The target, a rubrerythrin diiron-binding domain-containing protein, poses a problem of mixed chemistry. Its helices display phenylalanines and other nonpolar side chains among amides, acids and bases, so a binder must cover oily surface while accommodating polar groups that would otherwise sit in water. Every structure and outcome here is a computational prediction, and none comes from an experiment.

Target sequence: MMLVEQAYCDALRIAFEFEHNGEVFYRQLIDKVTDPFAKKVLVFLADEEVEHTRKIVAFNDHLLGNGDFDIATECSLDLTDRIQKLVEDRMKSTEKGVEPLADDIDIYDIALTMETRSYELYEKALEEAEDERVETFFRFMVAEEQQHYDLLANSKKYLTDPAYYFAEYGGWIFG

Starting minibinder, 65 residues: SELVEEILELLKENSKNVDEFAVNVQKAMIAILSEVQKRGLDMKKYIKLIKEMVKELEKYEKENQ

The predicted pose of the binder on its target:
Amino acid sequence: MMLVEQAYCDALRIAFEFEHNGEVFYRQLIDKVTDPFAKKVLVFLADEEVEHTRKIVAFNDHLLGNGDFDIATECSLDLTDRIQKLVEDRMKSTEKGVEPLADDIDIYDIALTMETRSYELYEKALEEAEDERVETFFRFMVAEEQQHYDLLANSKKYLTDPAYYFAEYGGWIFG
Amino acid sequence: SELVEEILELLKENSKNVDEFAVNVQKAMIAILSEVQKRGLDMKKYIKLIKEMVKELEKYEKENQ
């Protein structure tokens, strides 16, 4: 029991730091993007990082015997619905987009790299997990980071190639 | 750039492993943006510098798998 907790302590500490720093970084960039939808994506992702830090702390406490962690509630797969709403609000907006600026594209590229690092961090932790609760938690986090990446990648693609958006958007939004 | 190389070398020297290096790169990016805003520097220039930093982080992580 004590050894299991020690084995995951470093992984959870690193994950906490990475998620917290990610939230701070996204919030620093909100006022630096020019596209209104890019701003909404950054706010959404910053809020997601806050929720991830809360889940990491709660899960760590659970492994130490210091509280409950309800997997069914904490690791529910409702992110797709929240992303769908964000995208649907964009589609209903009458606000005309602005011409893409290099800064917005660069910011998307930075964010994509950061989400890839989070994904790889959790994937490695999942591969090394030997406790079923730890496997379930990290599998959920991997799925969450994949959706964050897809949101960013699709948002960047729409910004740089609106014709692509019509051709590919249905599969992402409606599939 | 020479500045990115110097920053990353310092961070590598002060990191025990790849995961800690990635966290330290995040911290450096945050510090850079805070200083840019505080001093009213050219944000576009430093966004490009940060992009270089994360690109080099990707390369380093691949080489140290």
């Amino acid at each position: 029991m004590m050894l299991v907790e020690q084995a995951y302590c470093d992984a959870l500490r690193i994950a906490f730091e990475f998620e917290h720093n990610g939230e701070v970084f996204y919030r620093q960039l909100i006022d630096k993007v020019t596209d209104p939808f890019a701003k909404k994506v950054l706010v959404f992702l910053a809020d997601e990082e806050v929720e991830h830090t809360r889940k990491i702390v709660a899960f760590n406490d659970h492994l130490l015997g210091n509280g409950d962690f309800d997997i069914a509630t904490e690791c529910s797969l409702d992110l797709t619905d929240r992303i769908q709403k964000l995208v649907e609000d964009r589609m209903k907006s009458t606000e005309k987009g602005v011409e893409p600026l290099a800064d917005d594209i660069d910011i998307y590229d930075i964010a994509l790299t950061m989400e890839t690092r989070s994904y790889e961090l959790y994937e490695k932790a999942l591969e090394e997990a030997e406790d079923e609760r730890v496997e379930t938690f990290f599998r959920f986090m991997v799925a969450e980071e994949q959706q964050h990446y897809d949101l960013l990648a699709n948002s960047k693609k729409y910004l740089t190639d609106p014709a692509y958006y019509f051709a590919e958007y249905g599969g992402w939004i409606f599939g | 750039s020479e500045l990115v190389e110097e920053i990353l070398e310092l961070l590598k020297e002060n990191s025990k492993n790849v995961d800690e290096f990635a966290v330290n790169v995040q911290k450096a990016m945050i510090a850079i943006l805070s200083e840019v805003q505080k001093r009213g520097l050219d944000m576009k220039k430093y966004i490009k510098l940060i992009k270089e930093m994360v690109k080099e982080l990707e390369k380093y992580e691949k080489e140290n798998q």

Each candidate carries substitutions in the binder and is compared with the baseline, the best design so far.

## Candidate 1

Problem: What happens to binding when the binder carries Met29Glu?

Solution: Predicted binding deteriorates, and the baseline stands. In binder helix 2, Met29 rests against target Phe25 and Met114. Glutamate instead forms a salt bridge with target Arg117, and the binder shifts. The new charge pair probably cannot repay the lost nonpolar packing.

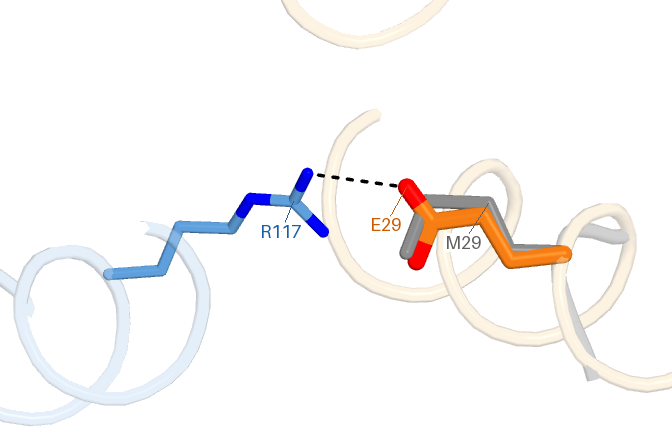
Met29Glu near target Arg117, with the old binder overlaid on the new pose, the old side chain gray, the new orange and the target blue. Throughout, dashed lines are the polar contacts of just the one model drawn; the text goes by what most predictions agree on, which may be fewer bonds.

## Candidate 2

Problem: Does Lys27Ile favor binding or disfavor it?

Solution: It strongly disfavors predicted binding and is dropped. Lys27, in binder helix 2, pairs with target Glu17, whereas isoleucine only grazes target Asn21. Two hydrogen bonds nearby also disappear, suggesting that the salt bridge helps position the helix.

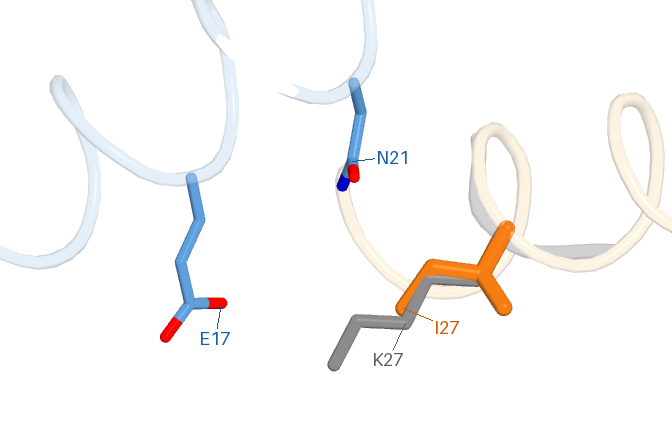
Lys27Ile beside target Glu17 and Asn21.

## Candidate 3

Problem: Do Lys44Asn and Lys51Phe make a weaker binder?

Solution: Not weaker, just about equivalent in the prediction, so neither is kept. In binder helix 3, Asn44 adds a hydrogen bond to the existing contact with target Asp103. Phe51 still touches target Asp109 and Ile110 but gives up salt bridges to Asp106 and Asp109. Gain and loss may cancel, or both may be small.

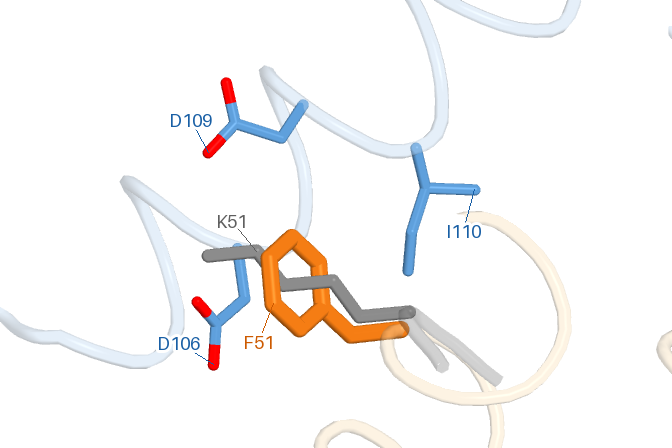
Lys51Phe beside target Asp106, Asp109 and Ile110.

## Candidate 4

Problem: Is the Gln26Leu variant a stronger binder?

Solution: No, it is predicted to be far weaker and is discarded. Gln26, in binder helix 2, lies against target Phe18 and Asn21 and hydrogen-bonds to the Phe18 backbone. Leucine's side chain cannot make that bond, a plausible cause, although the variant's placement is too uncertain to describe its contacts.

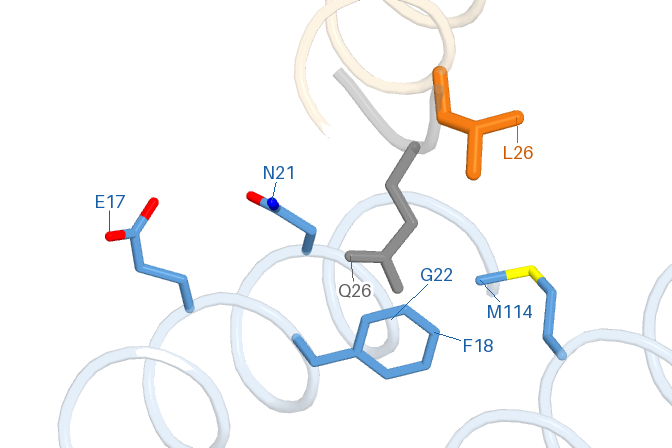
Gln26Leu overlaid on the earlier pose, near target Phe18, Asn21 and Met114.

## Candidate 5

Problem: Does binding rise after Ala22Gly and Ile30Met?

Solution: No, computed binding falls sharply, and the baseline stays. Binder position 22 only brushes target Phe18 either way. Met30 retains isoleucine's packing with target Asn21 and Val24 but loses that with Phe25 and Gln28. Poorer fit may be responsible, or glycine may loosen helix 2.

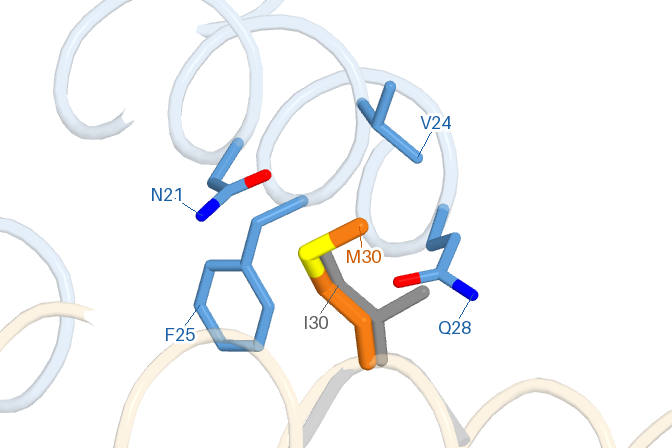
Ile30Met among target Asn21, Val24, Phe25 and Gln28.

## Candidate 6

Problem: Do Met43Arg and Ile47Val improve complementarity at the interface?

Solution: No, modelled binding worsens, and both are dropped. In binder helix 3, Arg43 keeps contact with target Lys32, bonds to its backbone and pairs with Asp103. The shorter Val47 trades target Ile107 for Asp106. The binder moves and loses some helix 2 contacts, which may outweigh the additions.

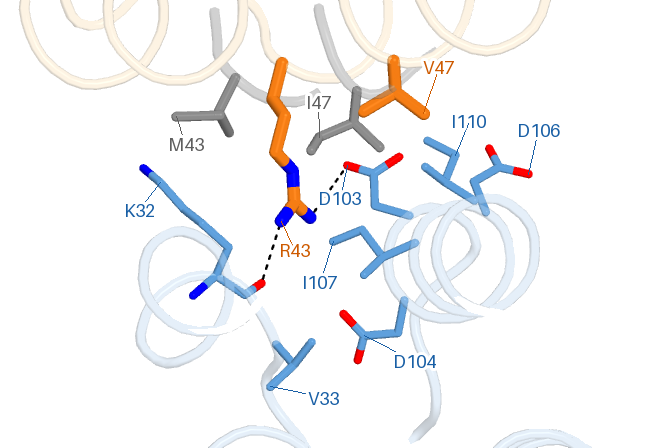
Met43Arg and Ile47Val near target Lys32, Asp103, Asp106 and Ile107.

## Candidate 7

Problem: What happens to binding with Val23Tyr and Val54Thr?

Solution: It is expected to deteriorate greatly, so both valines stay. Binder Tyr23 leaves target Ile14 and hydrogen-bonds to Glu17, which loses its salt bridge with binder Lys27. Thr54 preserves contact with target Ile110 and Thr113 but is more polar. Either substitution could be responsible.

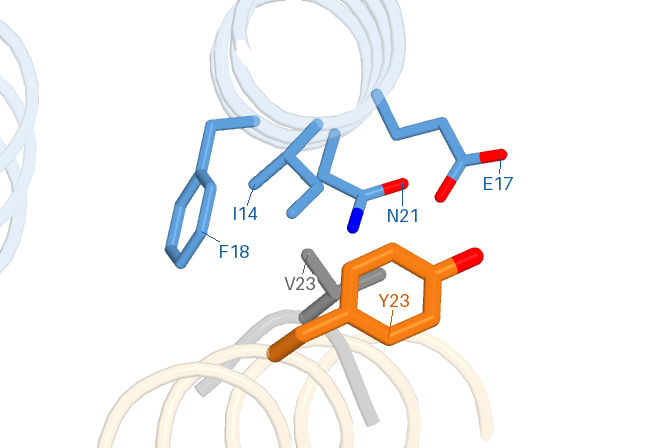
Val23Tyr beside target Ile14, Glu17 and Phe18.

## Candidate 8

Problem: Do Lys16Ser and Lys62Ala favor binding or disfavor it?

Solution: Neither, the prediction suggests, and the baseline remains. Binder positions 16, in a loop, and 62, in helix 3, have no lasting contact with the target before or after, which probably explains their tolerance.

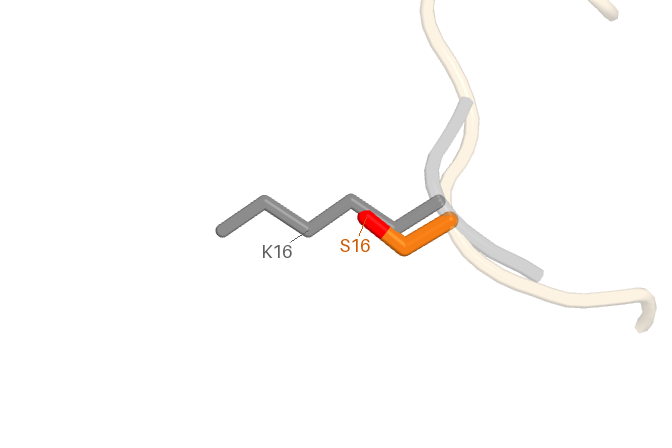
Lys16Ser, with no target residue near enough to draw.

## Candidate 9

Problem: Might Gln26Met and Ile47His weaken binding?

Solution: Yes, predicted binding is far weaker, and neither is kept. Binder Met26 touches target Phe18, Asn21 and now Met114, but lacks glutamine's bond to the backbone. His47 keeps target Ile107 and adds Asp103. As with leucine, the missing hydrogen bond is suspect, though histidine may contribute.

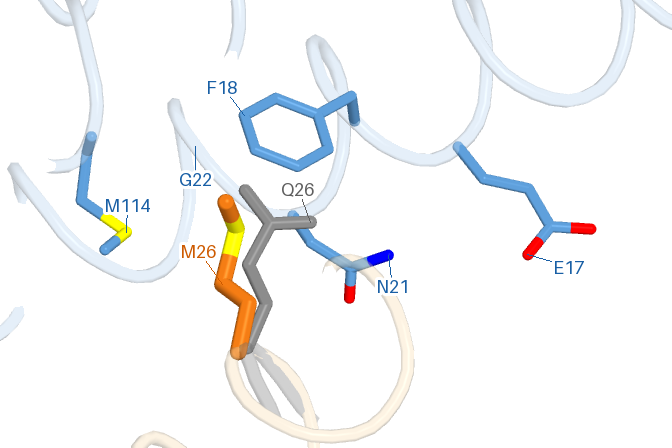
Gln26Met near target Phe18, Asn21 and Met114.

## Candidate 10

Problem: Is the variant with Ser34Lys and Lys51Arg a stronger binder?

Solution: Yes, it is modelled as stronger and becomes the baseline. Binder Lys34 loses serine's hydrogen bond to target Gln28, while Arg51 retains the salt bridges to target Asp106 and Asp109. These contacts do not explain the gain. New ones elsewhere, including binder Asp19 with target Arg117, may help.

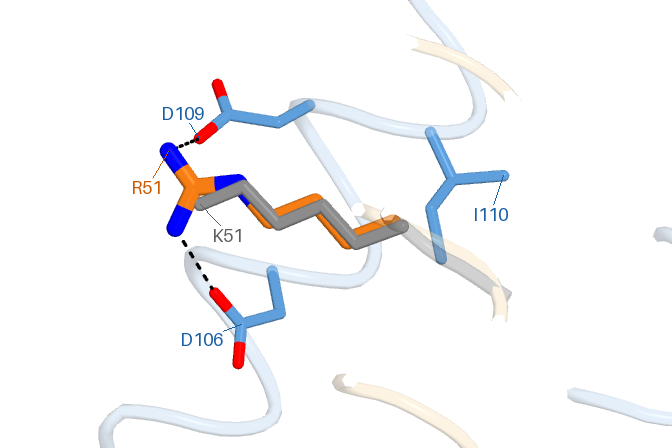
Lys51Arg beside target Asp106, Asp109 and Ile110.

## Candidate 11

Problem: Can you determine whether binding rises after Gln37Phe?

Solution: Predicted binding falls, so glutamine stays. From binder helix 2, Gln37 hydrogen-bonds to target Lys32, whereas phenylalanine leans on target Gln28, Leu29 and Lys32. Binder Asp19 also loses its salt bridge and Gln26 its hydrogen bond. The added packing apparently cannot replace these polar links.

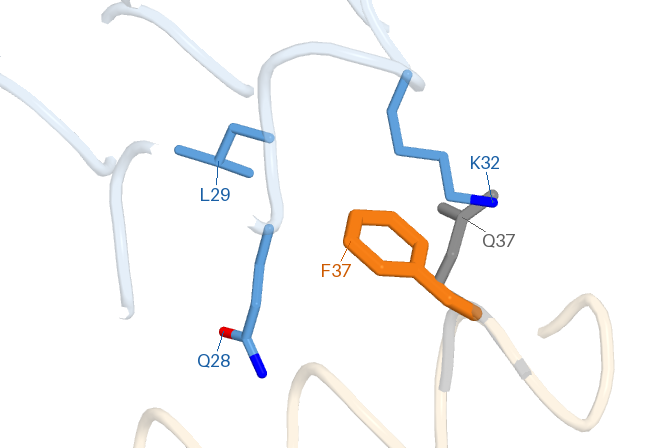
Gln37Phe near target Gln28, Leu29 and Lys32, with the old binder overlaid on the new pose.

## Candidate 12

Problem: Does Lys44Tyr improve complementarity with the target?

Solution: Yes, computed binding improves, and tyrosine joins the baseline. Binder Lys44 touches only target Asp103. Tyr44 also reaches target Thr34, Ala102 and Ile107, hydrogen-bonding to Asp104 and the backbones of Thr34 and Ala102. The pose changes, with binder helix 1 meeting target Leu86 and Arg90, so the benefit may reflect a broader interface.

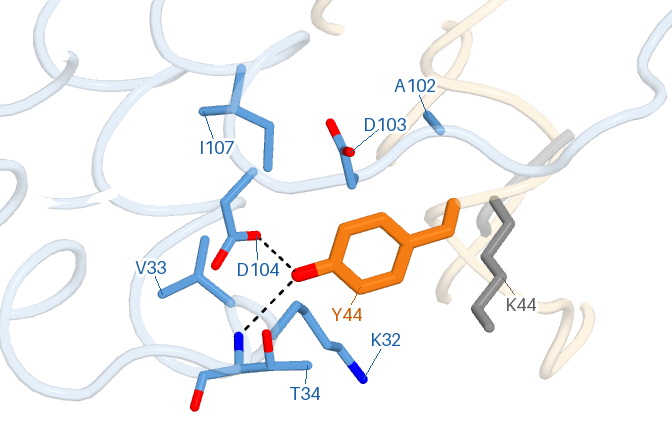
Lys44Tyr near target Thr34, Ala102, Asp103 and Asp104, with the old binder overlaid on the new pose.

## Candidate 13

Problem: What happens to binding with the reversal Arg51Lys?

Solution: Predicted binding stays about level, and arginine remains. Both side chains touch target Ile110 and pair with Asp106 and Asp109, so either cation seems to serve. This hints that Ser34Lys matters in candidate 10, although the pose has since changed.

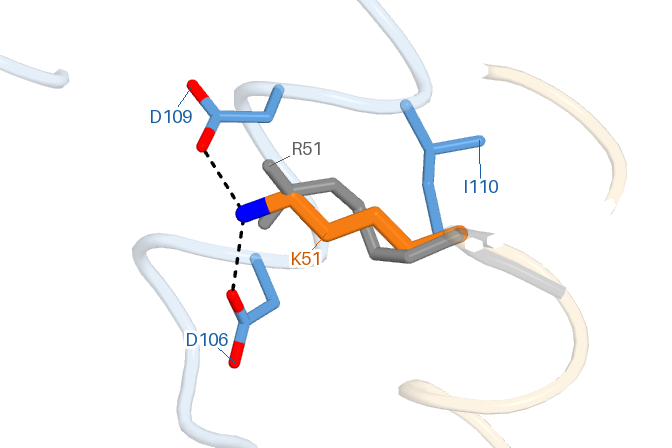
Arg51Lys beside target Asp106, Asp109 and Ile110.

## Candidate 14

Problem: Do Glu6Thr and Glu61Gln favor binding or disfavor it?

Solution: Neither, as modelled, and the baseline holds. In binder helix 1, Thr6 keeps contact with target Leu86 and swaps a salt bridge to Arg90 for a hydrogen bond. Gln61 loses a salt bridge to target Arg117 but replaces a like-charge encounter with target Glu120 with a hydrogen bond. These exchanges may balance.

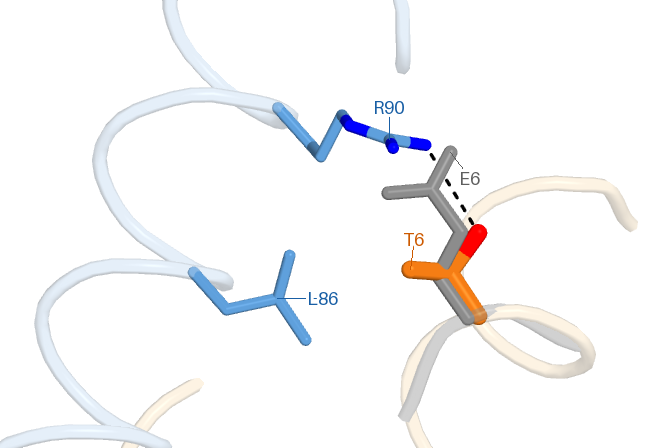
Glu6Thr beside target Leu86 and Arg90.

## Candidate 15

Problem: Would Arg39Lys and Met43Thr make a weaker binder?

Solution: Not weaker but stronger, by prediction, and both are carried forward. Binder Lys39 preserves hydrogen bonds to the backbones of target Glu88 and Met91. Thr43 keeps target Lys32, leaves Leu29 and nestles against the target loop from Pro100 to Ala102, bonding to the backbones of Glu99 and Pro100. A smaller side chain may let this loop approach, but neither substitution is tested alone.

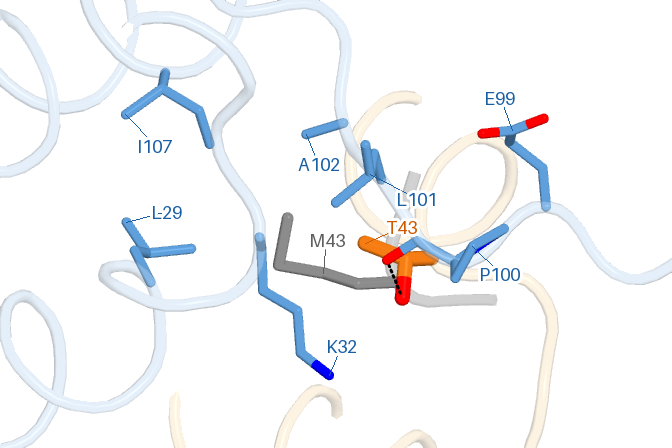
Met43Thr near target Lys32 and Glu99 through Ala102.

## Candidate 16

Problem: Is the variant with Ile50Tyr and Arg51Lys a stronger binder?

Solution: No, it is predicted to be far weaker and is set aside. Binder Tyr50 keeps target Ile110 and adds Phe25, while Lys51 retains only its salt bridge to target Asp106. The binder shifts and loses helix 1 contacts. Since Arg51Lys alone is neutral on an earlier baseline, tyrosine's bulk is the likelier cause.

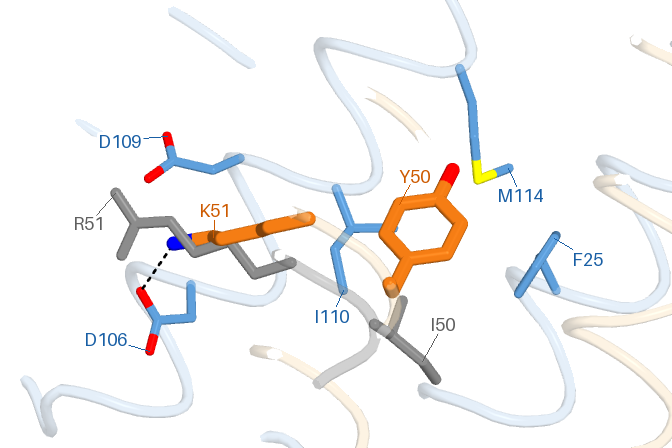
Ile50Tyr and Arg51Lys near target Phe25, Asp106, Asp109 and Ile110.

## What the target wants

The best design carries Ser34Lys, Arg39Lys, Met43Thr, Lys44Tyr and Lys51Arg. It is predicted to bind far better than the start, with a confidently modelled interface.

Final sequence: SELVEEILELLKENSKNVDEFAVNVQKAMIAILKEVQKKGLDTYKYIKLIREMVKELEKYEKENQ

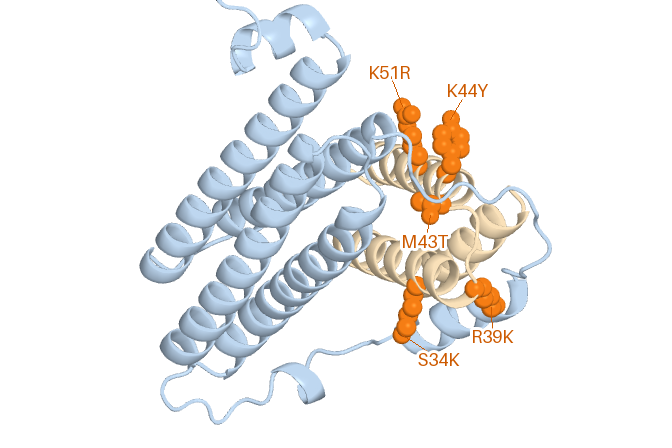
The final complex, with the target pale blue, the binder pale orange and side chains that differ from the start as orange spheres.

In binder helix 2, the predictions favor glutamine at 26 for the backbone of target Phe18, a cation at 27 for target Glu17, and glutamine at 37 for target Lys32. Nonpolar Met29, Ile30 and Leu33 cover target Phe25.

In helix 3, they favor aliphatic residues at 47, 50 and 54 against target Ile107 and Ile110, and either cation at 51, though much of this rests on paired substitutions and that charge is not shown to be essential. Binder Thr43 and Tyr44 suit the target loop from Glu99 to Asp103, although tyrosine's hydrogen bonds do not persist in the final model. Helix 1 extends the interface to target Leu86 and Arg90.

The predictions discourage an acid at binder position 29, nonpolar replacements at 26, 27 and 37, and probably bulky rings at 23 and 50. They favor adding contacts where the existing packing and polar links can survive.